Interviewer: The target is a type II toxin-antitoxin system RelE/ParE family toxin from a Poribacteria bacterium: MAQARVVFYRERSGQVPIQKWLEDLPKQHRRKCQLAIENLQKVGHRLKHPHVHRLTDGIYELRTRFGTNQYRILYFWYGSTIAVLTHGIAKKSSAVPQNEVQRARRRKRDFEQNPSLHTQEIG

The starting nanobody, numbered sequentially, is: QVQLQESGGGLVQAGGSLRLSCTYSGQNVLILAMGWFRQAPGKERETVATIGFLSSRPQYADAVKGRFTISRDNAKDTVYLEMNSLKPEDTAVYYCASATIRRRLITFDNWGQGTQVTVSS

This is the structural model for those sequences.
Amino acid sequence: MAQARVVFYRERSGQVPIQKWLEDLPKQHRRKCQLAIENLQKVGHRLKHPHVHRLTDGIYELRTRFGTNQYRILYFWYGSTIAVLTHGIAKKSSAVPQNEVQRARRRKRDFEQNPSLHTQEIG
Amino acid sequence: QVQLQESGGGLVQAGGSLRLSCTYSGQNVLILAMGWFRQAPGKERETVATIGFLSSRPQYADAVKGRFTISRDNAKDTVYLEMNSLKPEDTAVYYCASATIRRRLITFDNWGQGTQVTVSS
């Protein structure tokens, strides 16, 4: 029953991709994504299909939707309790594009090499 | 930019109750927290209560703990402050504020105009 600590991935430049992505969503769509993030925080590792899906190399997708828009937030675990959100995707097809999965893998590697540089606290 | 509008202030006798409301709006802004702050004449502004949007645990100043409750209603884009057992020392202008990420910090950087609460003896 362990809760998770959710943080946003921060680029070396100071940009926070998930923040930018959320801010660009329409308000109701952003709220659905925020609720999914809250659920991940509350449930942690116990959050299962259909709310999450394991991709590859420790990358997970957090799933939500609003109307016909399907949203995915890619994340990975650091240690046992920290969920690091790399970025969000509006799905246009049946699968998360391979280049987005690779972007998340690169961000995971960067984070693991310097967690303090790449952590954005959210509260 | 987040736009905030407070309402619900007024004059009330000690021991009474009030409910403050703050409606918020903003395009392309991720609000991480909302808060209520107050400023009495001749005093510095102080935190009353805060509530997180991605981490929902409320925080309260010691002086109001147990008497005030902060809550949010996402459907109405509104944050409330329920104030019970009011005391004359609660007399102040009450401000709503929102927090965003700014330079790695979570900062209350947008403020409403304030609403007066006056608690008479």
């Amino acid at each position: 029953m362990a809760q998770a600590r959710v943080v946003f991935y921060r680029e070396r430049s100071g940009q926070v991709p998930i923040q930018k992505w959320l801010e660009d969503l329409p308000k109701q769509h952003r709220r659905k994504c925020q609720l999914a993030i809250e659920n991940l925080q509350k449930v942690g590792h116990r959050l299962k299909h259909p709310h999450v899906h394991r991709l590859t190399d420790g990358i997970y997708e957090l799933r939500t939707r609003f109307g016909t828009n399907q949203y995915r937030i890619l994340y990975f675990w650091y240690g046992s309790t920290i969920a690091v959100l790399t970025h969000g995707i509006a799905k246009k097809s049946s699968a998360v594009p391979q280049n987005e999965v690779q972007r998340a893998r690169r961000r995971k590697r960067d984070f693991e090499q310097n967690p303090s540089l790449h952590t954005q606290e959210i509260g | 930019q987040v736009q905030l509008q407070e309402s619900g202030g007024g004059l009330v006798q000690a021991g009474g109750s009030l409910r403050l409301s703050c409606t918020y709006s903003g395009q392309n802004v991720l609000i991480l927290a909302m808060g209520w702050f107050r400023q009495a004449p001749g005093k510095e502004r102080e935190t009353v209560a805060t509530i997180g949007f991605l981490s929902s645990r409320p925080q309260y100043a010691d002086a109001v703990k147990g008497r005030f409750t902060i809550s949010r209603d996402n459907a109405k884009d509104t944050v409330y402050l329920e104030m019970n057992s009011l005391k004359p020392e609660d007399t102040a202008v009450y401000y709503c504020a929102s927090a965003t990420i700014r330079r790695r910090l979570i900062t209350f950087d947008n403020w409403g105009q304030g609403t007066q609460v006056t608690v008479s003896s």

Designer: All structures and outcomes here are computed predictions, plausible but untested by experiment.

Interviewer: The first mutant has V29R, L54A and R104Y. Binder Val29 grazes target Glu23, Leu54 rests on target Gln34, Ile37 and Ile122, and Arg104 meets target Arg10, Ser116 and Gln120. What happens?

Designer: It is expected to be a far weaker binder than the start, which remains our reference, the best design so far. Arg29 forms a salt bridge with target Glu23, but Ala54 loses target Gln34 and Ile122, Tyr104 drops the arginine's hydrogen bonds, and the nanobody shifts. The losses probably outweigh the bridge.

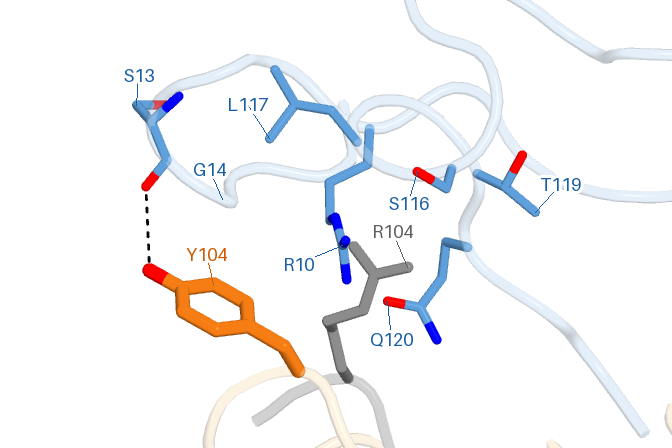
R104Y, old side chain gray and new orange, with target residues including Arg10, Ser116 and Gln120 in blue. Only one of the repeated predictions is pictured each time, with dashes for its possible hydrogen bonds; the text counts only contacts that most of the models share.

Interviewer: And N28G, L30R and R104T? Besides Arg104, this replaces Asn28, which skims target Glu23, and Leu30, which lies against target Phe8, Leu22 and Glu23.

Designer: Predicted binding is far weaker. No reliable placement emerges, so contacts cannot explain it, though a charge may suit the leucine's partly greasy site poorly.

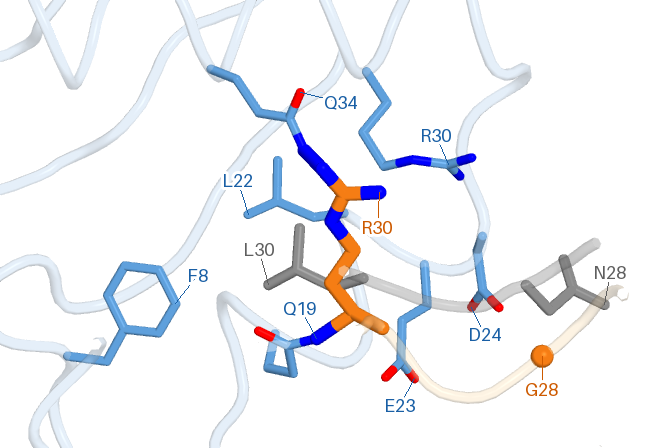
L30R and N28G, with target Phe8, Leu22 and Glu23.

Interviewer: What about F53L, R104L and I106T? Binder Phe53 brushes target Gln34, Arg104 hydrogen-bonds to target Ser116 and Gln120, and Ile106 touches target Ile122.

Designer: Expect a much weaker binder. Leu104 and Thr106 hold no lasting contacts and the nanobody moves, suggesting a lost grip on the target's C-terminal stretch.

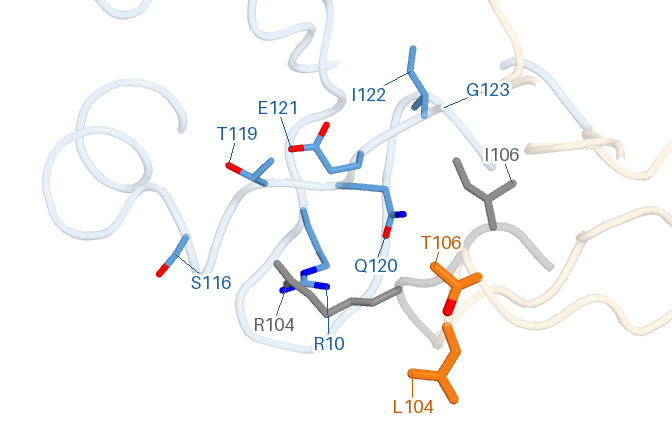
R104L and I106T, with target Arg10, Gln120 and Ile122.

Interviewer: Next come A33L, L54F and S55T. Binder Ala33 has no stable contact, Leu54 sits on target Ile37 and Ile122, and Ser55 grazes target Gln41.

Designer: This is expected to be a stronger binder and becomes the reference. Phe54 keeps the leucine's partners and adds target Phe8, while binder Phe53 gains a backbone hydrogen bond to target Gln34. Leu33 and Thr55 just reach target Gly123. Fuller packing may help, but no mutation is isolated.

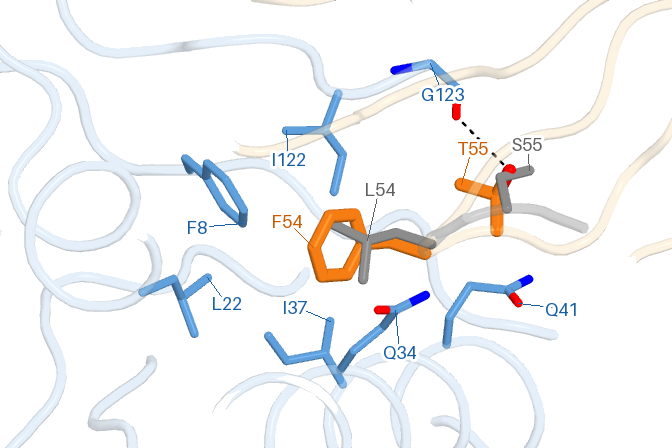
L54F and S55T, with target Phe8, Ile37 and Gln41.

Interviewer: How do N28T, L32Y and I106L fare? Binder Asn28 skims target Glu23, while Leu32 and Ile106 both lean on target Ile122.

Designer: A stronger binder is expected, so all three enter the reference. Tyr32 keeps target Ile122, adds target Phe8 and hydrogen-bonds to target Gln19. A ring with a polar tip plausibly suits this mixed surface. Leu106 retains its partner, and Thr28 makes no steady contact.

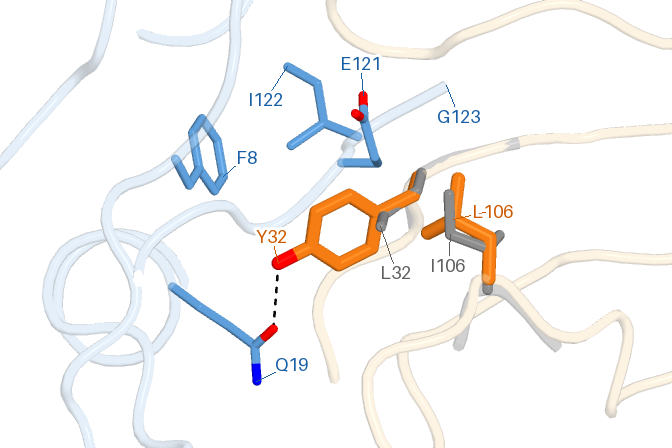
L32Y and I106L, with target Phe8, Gln19 and Ile122.

Interviewer: And P58I, I101L and L105G? Of these binder residues, only Ile101 has a steady partner, target Gln120.

Designer: Predicted binding is about unchanged, and the reference stays. Leu101 adds target Val16 and Gln19, but hydrogen bonds to target Glu38 and Gln120 disappear elsewhere, perhaps cancelling the gains.

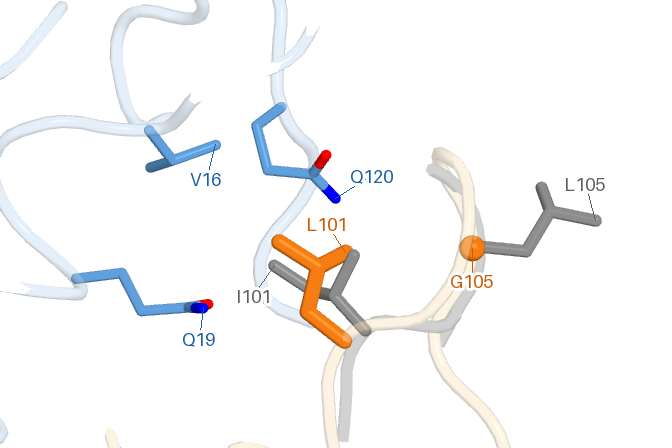
I101L and L105G, with target Val16, Gln19 and Gln120.

Interviewer: Consider L30I, Y32L, I101S and R104G. Binder Leu30 and Tyr32 share target Gln19, while Ile101 and Arg104 share target Gln120.

Designer: That mutant is expected to be a weaker binder. Ile30 keeps its predecessor's contacts, and Ser101 and Gly104 make new hydrogen bonds. However, Leu32 lacks the hydroxyl that bonded to target Gln19, and binder Phe54 and Leu106 leave target Ile122, which may explain the decline.

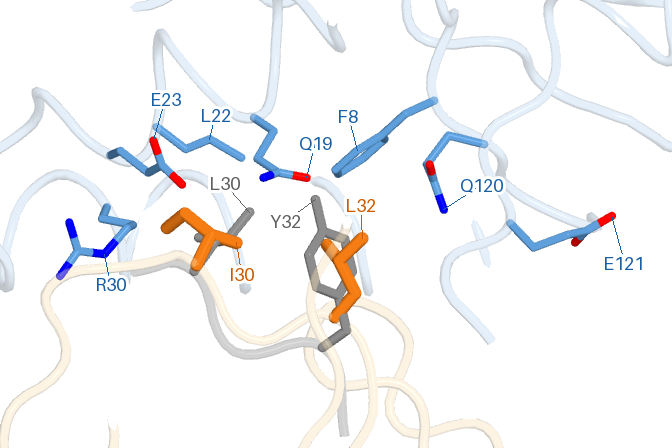
L30I and Y32L, with target Phe8, Gln19 and Leu22.

Interviewer: What of F53L, F54L and L106I? Binder Phe53 holds target Gln34, Phe54 covers target Phe8, Leu22 and Ile37, and Leu106 meets target Ile122.

Designer: It is expected to be a comparable binder, so the reference stands. Leu53 disengages, but Leu54 still reaches target Phe8, Gln34 and Ile122, and Ile106 keeps its partner. Apparently neither ring is essential here.

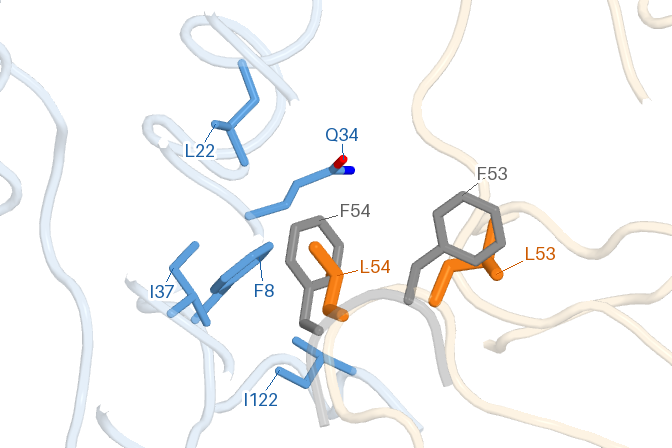
F54L and F53L, with target Phe8, Gln34 and Ile37.

Interviewer: Then L30Y, L33W and I101V? Binder Leu30 nestles against target Gln19, Leu22 and Glu23, Leu33 touches target Gly123, and Ile101 touches target Gln120.

Designer: The prediction is a far weaker binder. Tyr30 keeps only target Glu23, Trp33 stays on target Gly123, and Val101 hardly reaches the surface. Binder Phe53 and Phe54 also lose backbone hydrogen bonds, so the bulkier rings may disturb the fit.

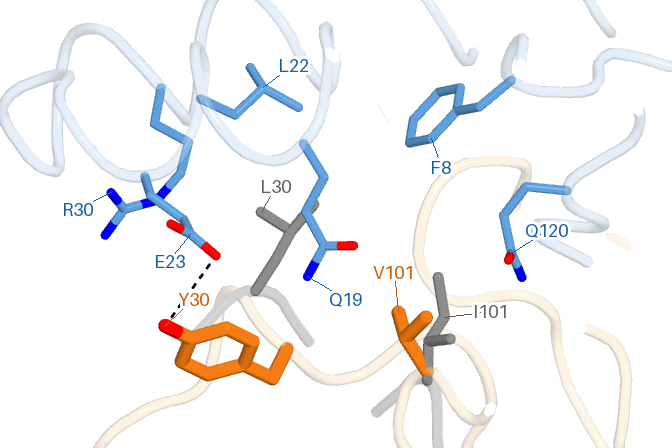
L30Y and I101V, with target Gln19, Glu23 and Gln120.

Interviewer: Take L30Y, Y32M, R104H and L106T. The old residues touch target Leu22, Phe8, Arg10 and Ile122, respectively.

Designer: Much weaker binding is expected. Without a trustworthy pose, there are no new contacts to interpret.

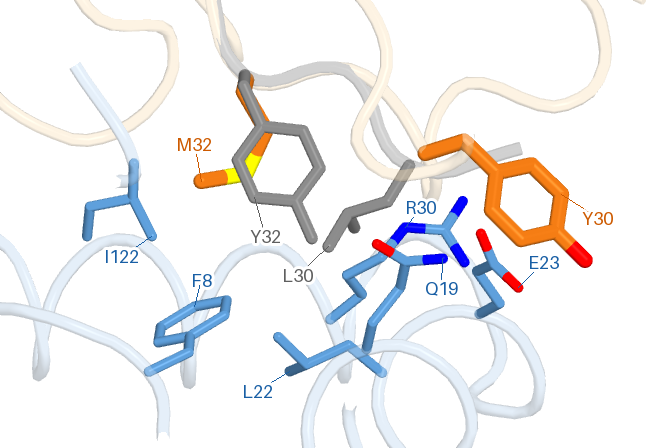
Y32M and L30Y, overlaid on the earlier design's pose, with target Phe8, Gln19 and Leu22.

Interviewer: How about Y32R, F53L and L106Y? Binder Tyr32 and Leu106 share target Ile122, and Phe53 lies on target Gln34.

Designer: This is expected to be a far weaker binder, and its placement is uncertain. F53L is tolerated in an earlier combination, so I suspect the charge at 32 or the bulk at 106.

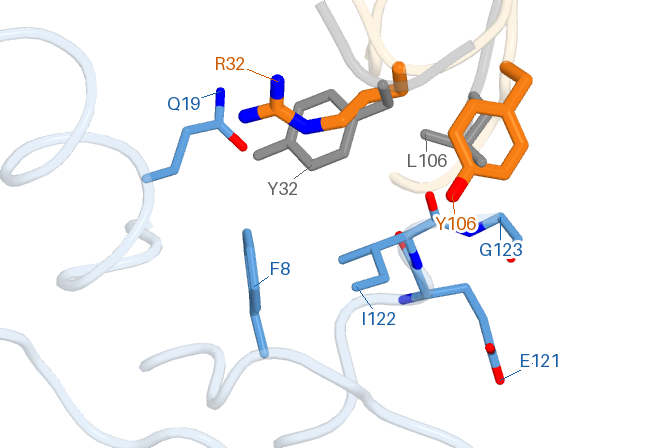
Y32R and L106Y, with target Phe8, Gln19 and Ile122.

Interviewer: And L33F, F54I, R104E and L106F? Binder Leu33 touches target Gly123, Phe54 and Leu106 share target Ile122, and Arg104 sits near the like-charged target Arg10.

Designer: Predicted binding falls steeply. Phe33 keeps its partner and Glu104 forms a salt bridge with target Arg10, but Ile54 loses target Leu22 and Gln34, and Phe106 disengages. Pairing the charges seemingly cannot repay the lost packing and hydrogen bonds.

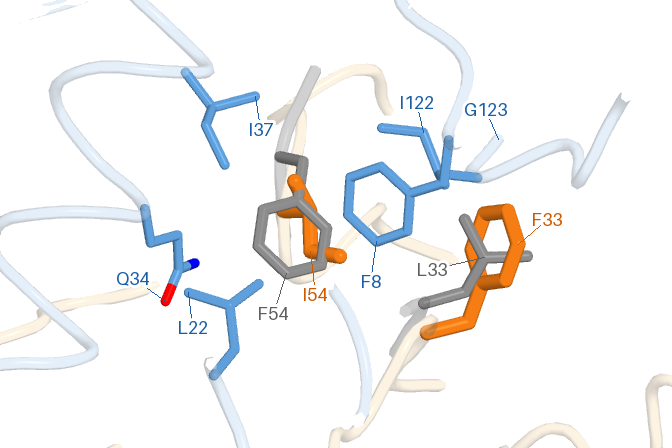
F54I and L33F, with target Leu22, Gln34 and Gly123.

Interviewer: What follows from L30M, F54W and L106N? Binder Leu30 and Phe54 both contact target Leu22, and Leu106 contacts target Ile122.

Designer: A far weaker binder is expected. Trp54 reaches target Arg30, Met30 and Asn106 make only glancing contacts, and binder Tyr32 loses target Phe8 and Gln19 as the pose changes. The larger ring may displace the nanobody while its other holds loosen.

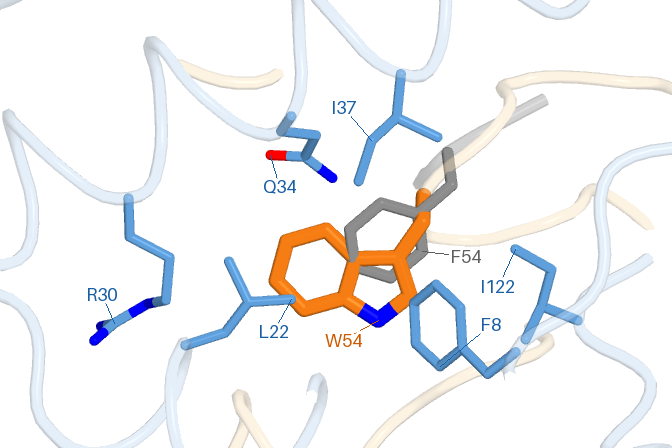
F54W, with target Phe8, Leu22 and Arg30.

Interviewer: Y32L, L33A and T55S restore starting residues. Binder Tyr32 hydrogen-bonds to target Gln19, Leu33 touches target Gly123, and Thr55 bonds to that glycine's backbone. The result?

Designer: It is expected to be a weaker binder. All those interactions vanish, although Leu32 still meets target Phe8 and Ile122, and Ser55 meets target Gln41. The three replaced residues appear useful as a group.

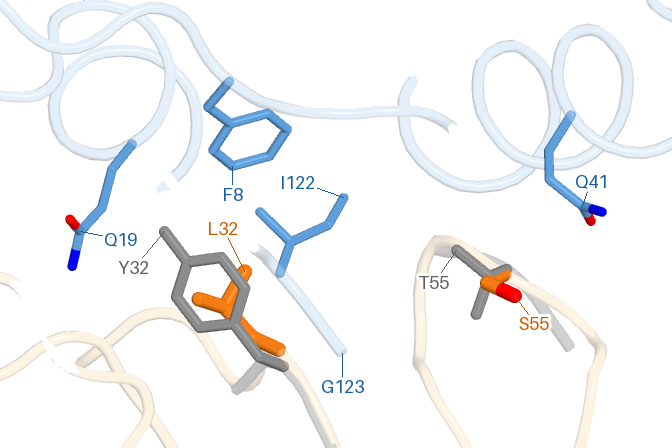
Y32L and T55S, with target Gln19, Gln41 and Gly123.

Interviewer: And S56T, P58I, I101L and R103G? Binder Ser56 hydrogen-bonds to target Glu38, Ile101 touches target Gln120, and Pro58 and Arg103 lack steady partners.

Designer: Expected to be a stronger binder, this becomes the reference. Thr56 rests on target Glu38 and Lys42 and bonds to target Gln41 through backbone and side chain. Leu101 adds target Gln19. P58I and I101L bring no predicted gain alongside L105G, which tentatively points to S56T or R103G.

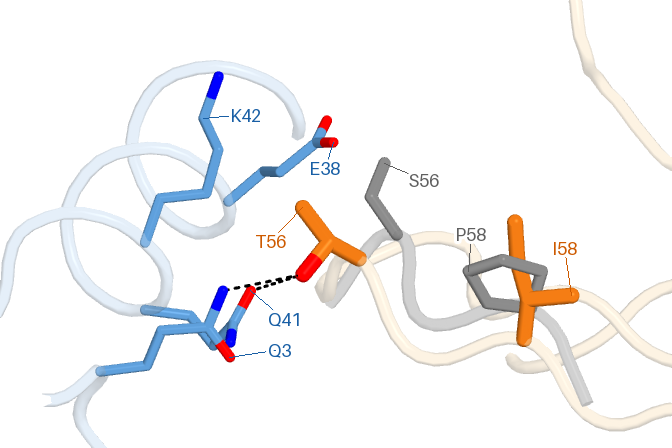
S56T and P58I, with target Glu38, Gln41 and Lys42.

Interviewer: Which design is best overall?

Designer: That one, expected to be a far stronger binder than the start. It carries N28T, L32Y, A33L, L54F, S55T, S56T, P58I, I101L, R103G and I106L: QVQLQESGGGLVQAGGSLRLSCTYSGQTVLIYLMGWFRQAPGKERETVATIGFFTTRIQYADAVKGRFTISRDNAKDTVYLEMNSLKPEDTAVYYCASATLRGRLLTFDNWGQGTQVTVSS

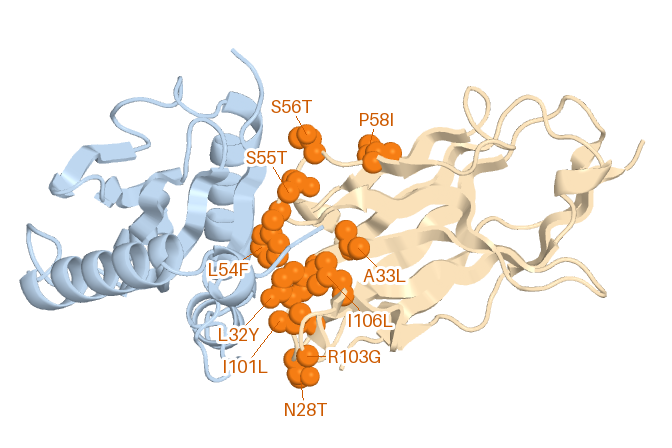
The final complex, target pale blue and binder pale orange, with side chains that differ from the start as orange spheres.

Interviewer: What does this target want from a binder?

Designer: The predictions favor well-sized hydrophobic side chains over target Phe8, Leu22, Ile37 and Ile122. On the binder, that means Leu30 and Tyr32 in CDR1, phenylalanine or leucine at 54 in CDR2, and leucine or isoleucine at 106 in CDR3.

Around that patch they favor hydrogen bonds, from Tyr32 to target Gln19, Thr56 to target Gln41, and Arg104 to the target's C-terminal backbone. Framework Arg72 and Asp77, never varied, form salt bridges with target Glu38 and Lys27, respectively.

They disfavor polar or aromatic residues at binder position 106, and alanine, isoleucine or tryptophan at 54. Every mutant replacing Leu30 or Arg104 is predicted to bind more weakly, despite the like charge beside Arg104. Because mutations always come in groups, each preference remains an inference.